Tuning a nanobody against a bacterial NUDIX protein

The target was a NUDIX domain-containing protein from Bacillaceae, possibly one domain of a longer chain, and the binder was a nanobody of 123 residues.

Target sequence: MGYCEDIREMIGDSPLIIVRPSVAIINYKEEIFLSQNVDGIWTIPGGTLQLNESVEECITRIVFENIGINIKALKLFGVYSGQELINRVDERYHTVAIGYLCTEYEGEITPESNQGIEAGFFRFNQ

Starting nanobody: QVQLQESGGGLVQAGDSLRLSCAASGRGFIIPAMGWFRQAPGKEREFVAASGLRTRYADSVKGRFTISRNNAKNTVYLQMNSLKPEDTAVYYCVASVVSRDLKLIFGSGERYWGQGTQVTVSS

The site lay mostly on the target's strands and was rich in hydrophobic side chains. In the starting model, the nanobody's CDR1 and CDR2 gathered around target Trp42 and Phe122, with CDR2 also reaching Glu118. CDR3 ran past Trp42 to a patch that included target Ile44, Phe77, Tyr80 and Tyr100. Numbering is sequential along each chain, with no antibody scheme applied.

All structures were predicted and all outcomes were computed from the modelled interfaces, so nothing here was measured. Each trial made substitutions in the best nanobody so far, called the reference, and was compared with it.

Trial 1. K103R/G107V, both in CDR3, outperformed the starting design in silico. Arg103 kept the lysine's contact with target Phe77 and added a backbone hydrogen bond with target Tyr80. Gly107 had only grazed the target, whereas valine rested against its Tyr80 and Leu85. A branched hydrocarbon suits such neighbours, though the paired change left the credit undivided. This variant became the reference.

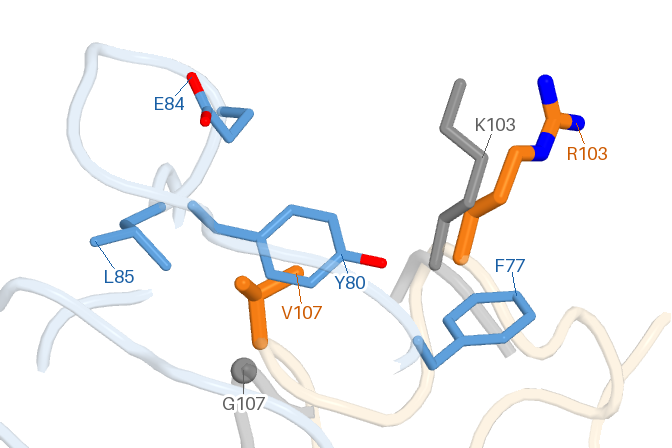
K103R and G107V near target Phe77, Tyr80, Glu84 and Leu85, with old side chains in gray, new ones in orange and target residues in blue. The close-ups each come from a single predicted structure, whose polar contacts are dashed; a bond that most other predictions lack is treated as absent in the text.

Trial 2. R103Q was predicted to be neutral. Glutamine still lay against target Phe77 but lacked the backbone hydrogen bond with Tyr80, and binder Arg54 lost its salt bridge to target Glu118 and its hydrogen bond to Gly116. Neither these interactions nor a positive charge at position 103 seemed essential. The reference kept arginine.

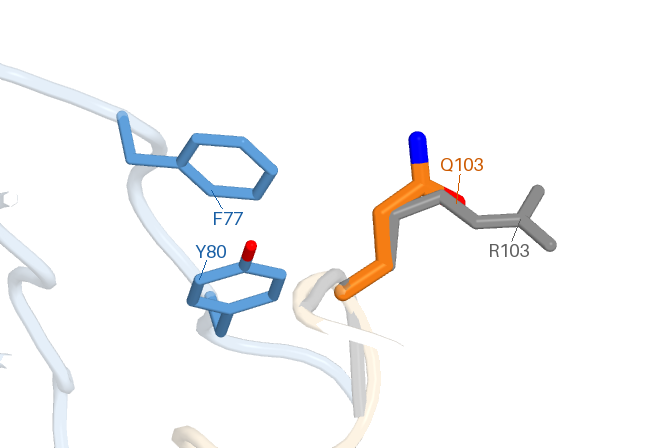
R103Q beside target Phe77 and Tyr80.

Trial 3. Y112W, in CDR3, ranked level with the reference. Neither tyrosine nor tryptophan made a lasting contact with the target, so the larger ring presumably had nothing to bury itself against. The substitution was not kept.

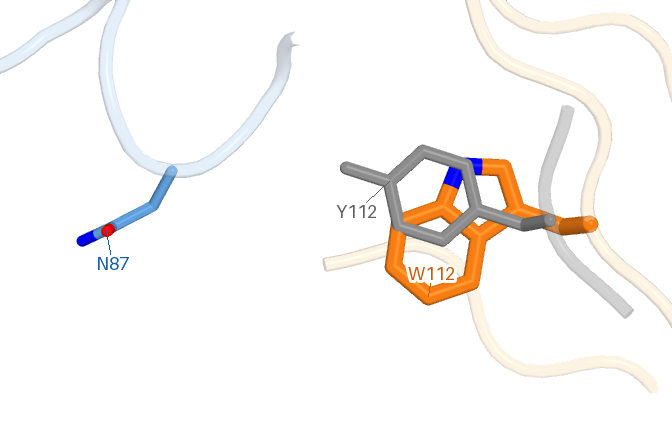
Y112W, shown with target Asn87.

Trial 4. P32M/F106H ranked far worse, and the complex could not be modelled reliably. In the reference, CDR1's Pro32 touched target Trp42 and Phe122, while CDR3's Phe106 nestled among target Ser22, Val23, Ala24, Ile44, Phe77, Tyr80, Gly99 and Tyr100. Methionine would loosen a loop that proline restrains, and histidine would put a polar ring in a largely nonpolar pocket. Either or both could have been responsible, and both were dropped.

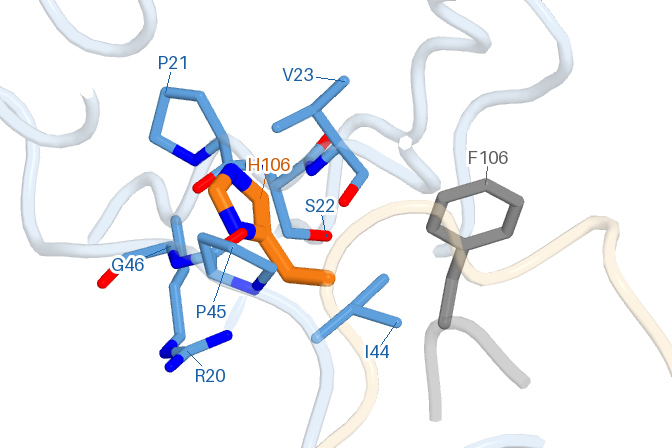
F106H overlaid on the reference pose, near target Ser22, Val23 and Ile44.

Trial 5. With R103Y, predicted binding was essentially unchanged. Tyrosine kept the backbone hydrogen bond with target Tyr80 and leaned on that residue instead of Phe77, while binder Arg111 gained contact with target Gly40. One aromatic neighbour appeared to serve as well as the other, and the reference stood.

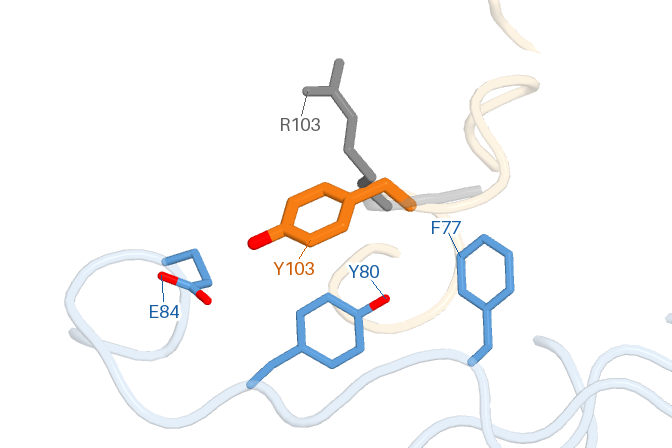
R103Y with target Phe77, Tyr80 and Glu84.

Trial 6. G109R, in CDR3, made no appreciable difference in silico. Glycine had just brushed target Ile41 and Trp42, and arginine found no steady partner. Its long, charged side chain was probably accommodated in solvent, where it would add little. Glycine stayed.

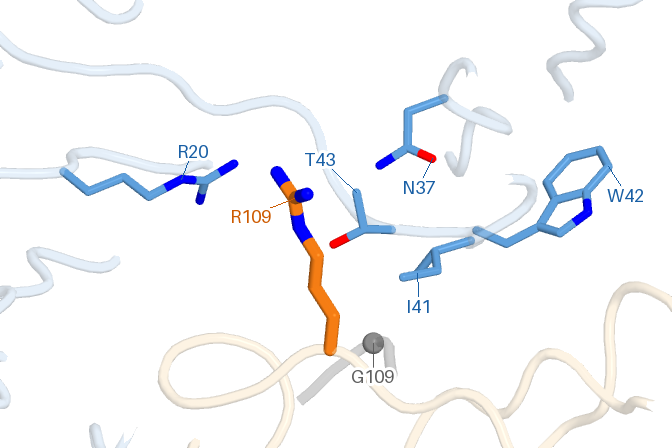
G109R near target Asn37, Ile41, Trp42 and Thr43.

Trial 7. L53A, in CDR2, was predicted to be deleterious. Leucine had lain against target Trp42, Ala119 and Phe122 and formed a backbone hydrogen bond with Glu118. Alanine retained only Trp42, and the nanobody shifted, bringing its framework residues Phe37 and Phe47 against target Asp39. Binder Arg54 and Arg100 also lost hydrogen bonds. A methyl group was probably too small to seat the loop, and leucine was retained.

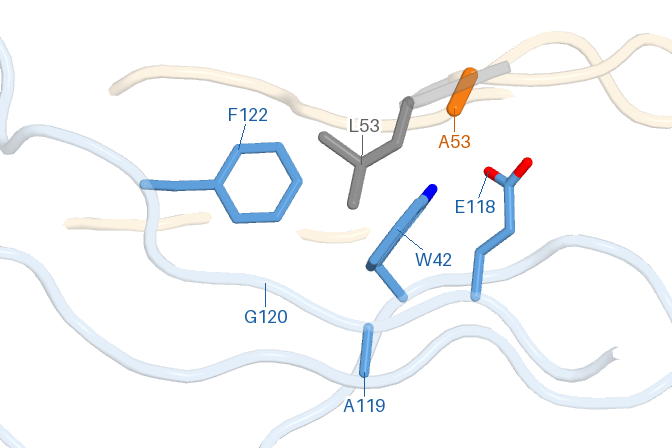
L53A among target Trp42, Glu118, Ala119 and Phe122.

Trial 8. L53F underperformed the reference in silico. Phenylalanine gave up all of leucine's partners and touched target Gly120 instead, while neighbouring binder Arg54 lost its salt bridge to target Glu118. Together with the alanine result, this suggested that size and shape mattered as well as hydrophobicity, with the flat ring fitting poorly where leucine had sat. It was not carried forward.

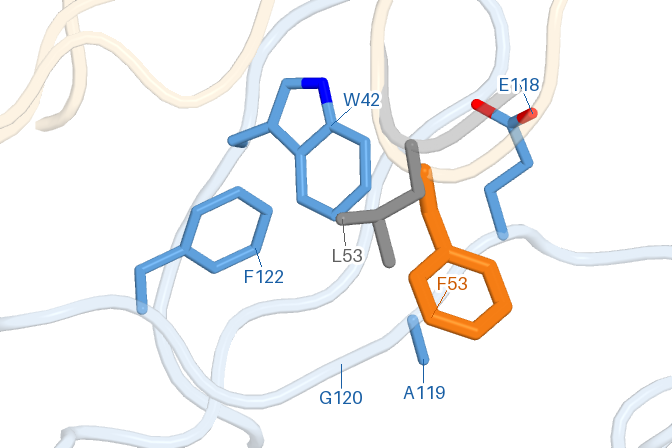
L53F with target Trp42, Glu118, Ala119, Gly120 and Phe122.

Trial 9. L53W/S99V ranked far below the reference. No trustworthy binding arrangement emerged, so the new contacts could not be read. Tryptophan may have aggravated the poor fit seen with phenylalanine. However, CDR3's Ser99, which had only skimmed target Phe124, changed too, and valine there could have disturbed the loop. Both were discarded.

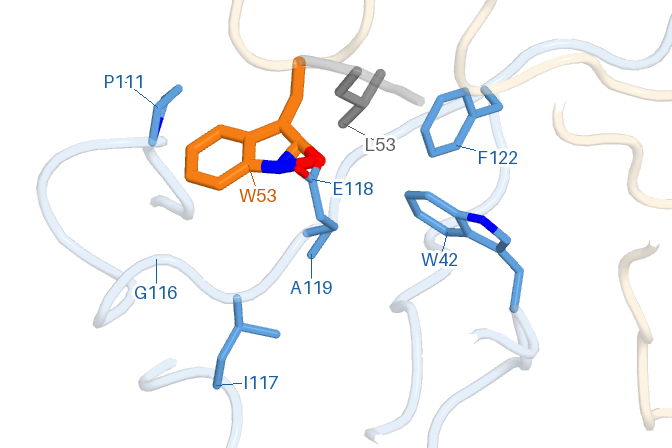
L53W near target Trp42, Glu118, Ala119 and Phe122.

Trial 10. R103P came out about even with the reference. Proline touched target Tyr80, without arginine's hydrogen bond or its contact with Phe77. Elsewhere, binder Glu110 gained a salt bridge to target Arg88, while binder Ser96, Leu102 and Val107 each lost an interaction. Having accepted glutamine, tyrosine and proline, position 103 looked permissive. Arginine remained in the reference.

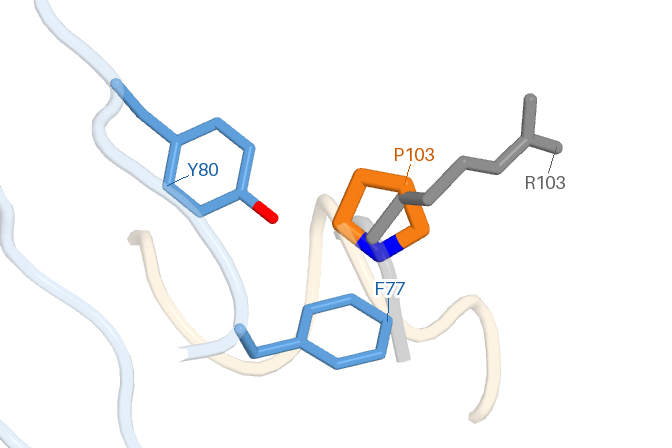
R103P beside target Phe77 and Tyr80.

Trial 11. L53V/F106Y was predicted to be neutral overall. Val53 kept target Trp42 and touched Glu118, but no longer reached Ala119 or Phe122. Tyr106 stayed in the pocket, hydrogen bonding to target Ser22 and meeting Ala97 while losing Val23, Ala24 and Tyr100. Both replacements resembled the originals, which may explain the tolerance, although a gain at one could have masked a loss at the other. Neither was adopted.

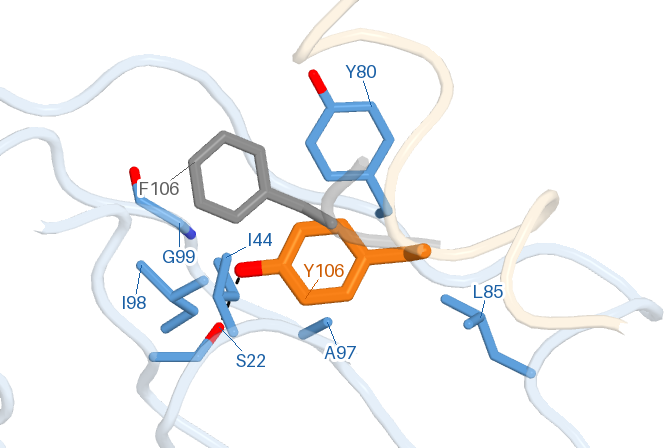
F106Y among target Ser22, Ile44, Tyr80, Ala97 and Gly99.

Trial 12. For S96D, in CDR3, predicted binding was stronger. Like serine, aspartate touched target Trp42 and hydrogen bonded to its backbone, and it also reached Ile41. Binder Arg111 gained a hydrogen bond to the backbone of target Gly40, and binder Glu110 paired with target Arg88. A carboxylate is a good acceptor for a backbone NH, so it may have secured CDR3 more firmly along this strand. The variant became the reference.

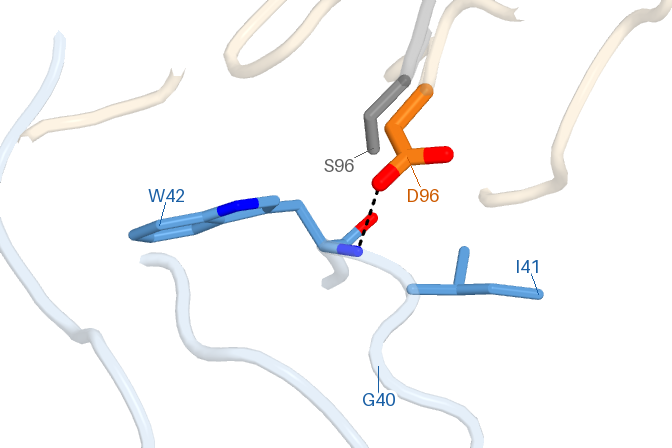
S96D alongside target Gly40, Ile41 and Trp42.

Trial 13. E110G, also in CDR3, ranked better. It removed the glutamate's salt bridge to target Arg88, leaving a glycine that only just reached target Ile41. Meanwhile, binder Arg100 settled against target Phe124 and binder Val107 against target Glu84, though binder Arg103 left target Phe77. Exposed salt bridges are often worth little, and glycine's flexibility may have let the loop sit better. This design took over as the reference.

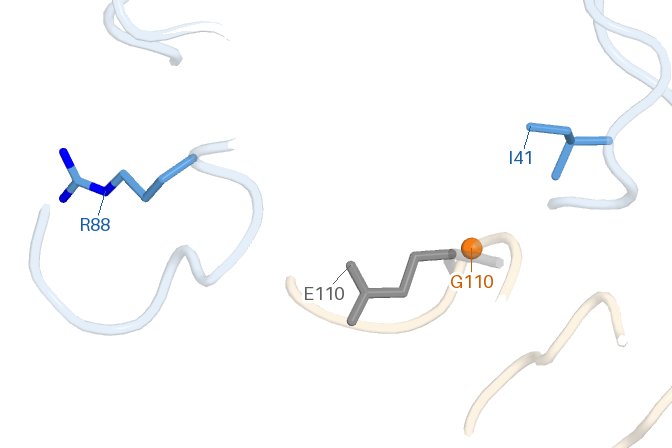
E110G with target Ile41 and Arg88.

Trial 14. D96V/F106W was predicted to be strongly deleterious. Val96 still touched target Ile41 and Trp42 but could not make aspartate's hydrogen bond, and binder Arg111 moved its own bond from target Gly40 to Asp39. Trp106 met target Leu85 and Ala97 while losing Val23, Ala24, Phe77, Gly99 and Tyr100, as if too bulky to sit as phenylalanine had. The two effects could not be separated, and the reference was unchanged.

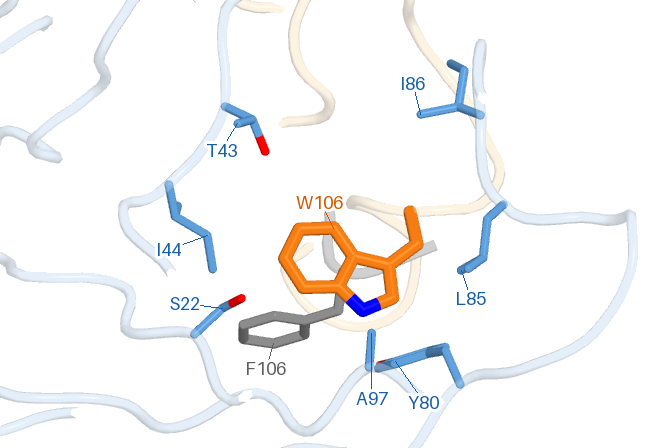
F106W near target Ser22, Ile44, Tyr80, Leu85 and Ala97.

Trial 15. D96N underperformed by a wide margin in silico. Asparagine preserved the contact and hydrogen bond with target Trp42 but lost Ile41. Further away, binder Ile30 left target Phe122 and binder Arg100 lost its bond to the backbone of target Arg123, while other contacts formed. These shifts did not readily explain so large a drop. Since the two side chains are nearly the same shape, aspartate's charge or its purely accepting oxygens probably mattered, and it was kept.

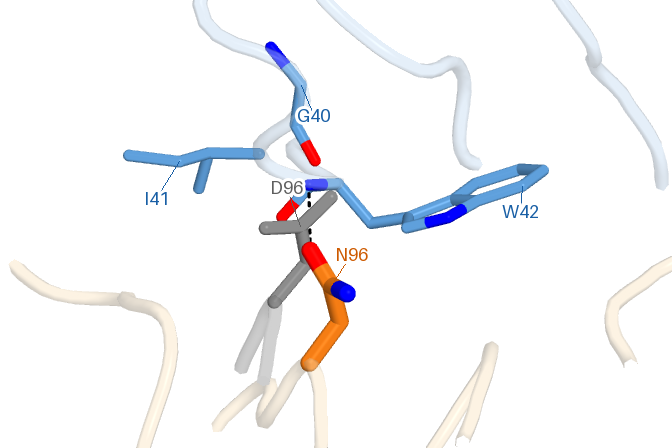
D96N alongside target Gly40, Ile41 and Trp42.

Trial 16. Predicted binding was much weaker with S108F/R111W, both in CDR3. Ser108 had had no stable partner, and phenylalanine there reached target Arg88. Trp111 lay against target Gly40 and Ile41 but lacked arginine's hydrogen bond to the Gly40 backbone. Binder Ile30 and Arg100 lost the same interactions as in the previous trial. The added aromatic surface apparently did not compensate, though neither substitution could be singled out. Both were rejected.

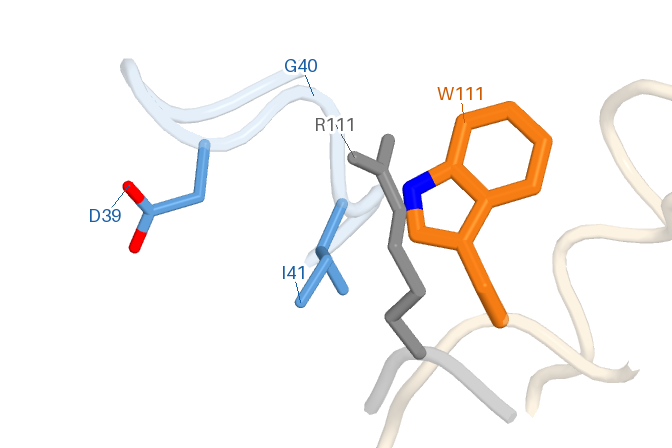
R111W beside target Asp39, Gly40 and Ile41.

Trial 17. R100S/V107G, another CDR3 pair, ranked worse. Arg100 had hydrogen bonded to the backbone of target Arg123 and Phe124 and to Gln126, whereas serine hardly reached Phe124. Reverting Val107 to glycine gave up target Tyr80 and Leu85 and left only a faint touch on Glu84. Binder Ala33 and Leu53 also slipped off target Trp42. Either truncation could account for the decline, and both original side chains stayed.

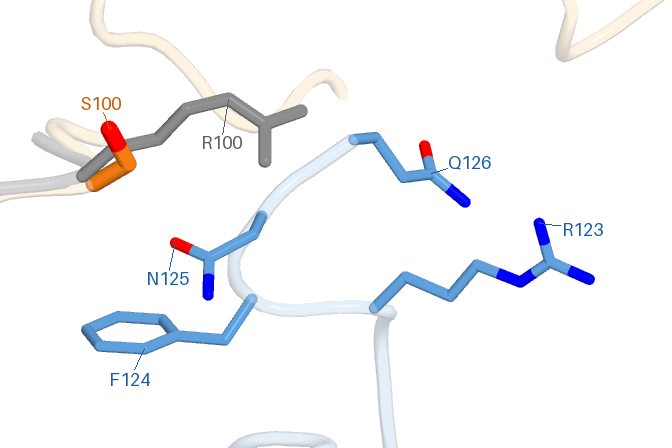
R100S near target Arg123, Phe124, Asn125 and Gln126.

Trial 18. R111G fell far behind the reference in silico. Glycine lost the hydrogen bond to the backbone of target Gly40 and nearly all contact with Ile41. Binder Ile30 also parted from target Phe122, and binder Arg54 lost its backbone hydrogen bond with target Glu118. As a lone substitution, this showed the arginine's value in the models. Its reach and hydrogen-bond donors may have steadied the wider interface, and it was retained.

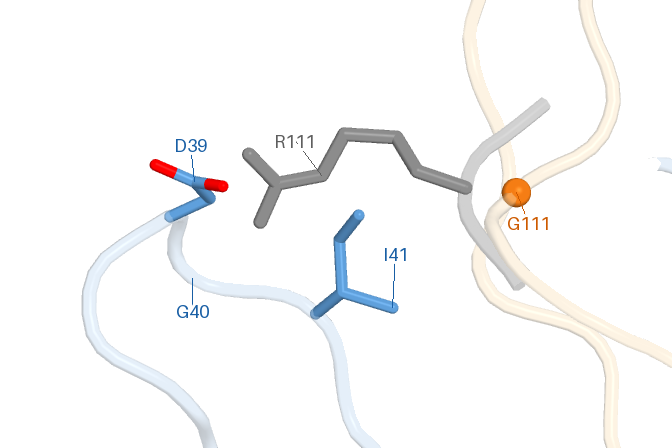
R111G beside target Asp39, Gly40 and Ile41.

The best design overall came from trial 13 and carried S96D/K103R/G107V/E110G, all in CDR3. It ranked far better than the starting nanobody, and its interface was predicted with confidence.

Final nanobody: QVQLQESGGGLVQAGDSLRLSCAASGRGFIIPAMGWFRQAPGKEREFVAASGLRTRYADSVKGRFTISRNNAKNTVYLQMNSLKPEDTAVYYCVADVVSRDLRLIFVSGGRYWGQGTQVTVSS

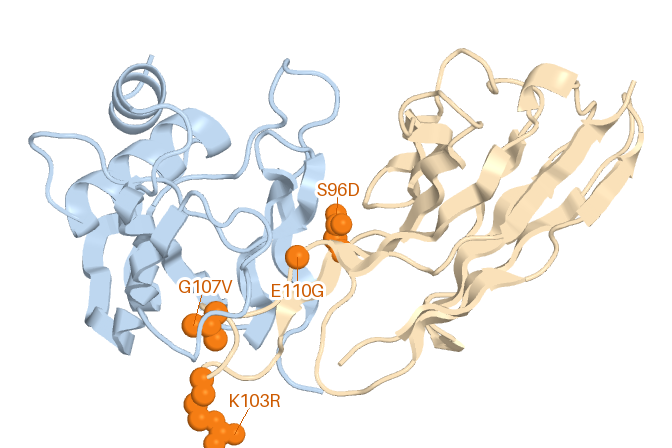
The final complex, with the target in pale blue, the nanobody in pale orange and the side chains that differ from the start as orange spheres.

Against this target, the predictions favored well-fitted hydrophobic side chains combined with hydrogen bonds to the target's backbone. The clearest polar preferences were binder Asp96, bonding to target Trp42, and binder Arg111, bonding to target Gly40. Even asparagine was a poor stand-in for that aspartate. Binder Arg100 added bonds around target Arg123 to Gln126, although it was never changed alone.

On the nonpolar side, the models favored a medium-sized aliphatic residue at binder position 53 against target Trp42, a phenyl ring at 106 in the pocket by target Ile44, Phe77 and Tyr80, and probably valine at 107 against target Tyr80 and Leu85. Binder Ile30, Pro32 and Leu102 covered the patches around target Phe122 and Phe124. Val53 and Tyr106 were tolerated as a pair. Alanine and phenylalanine at 53 were disfavored, as were the combinations containing Trp53, His106 or Trp106.

Binder position 103 accepted varied chemistry, and larger side chains at 109 and 112 brought no predicted benefit. At 110, the predictions preferred glycine to a salt-bridging glutamate, a reminder that an extra contact did not always make a design rank better.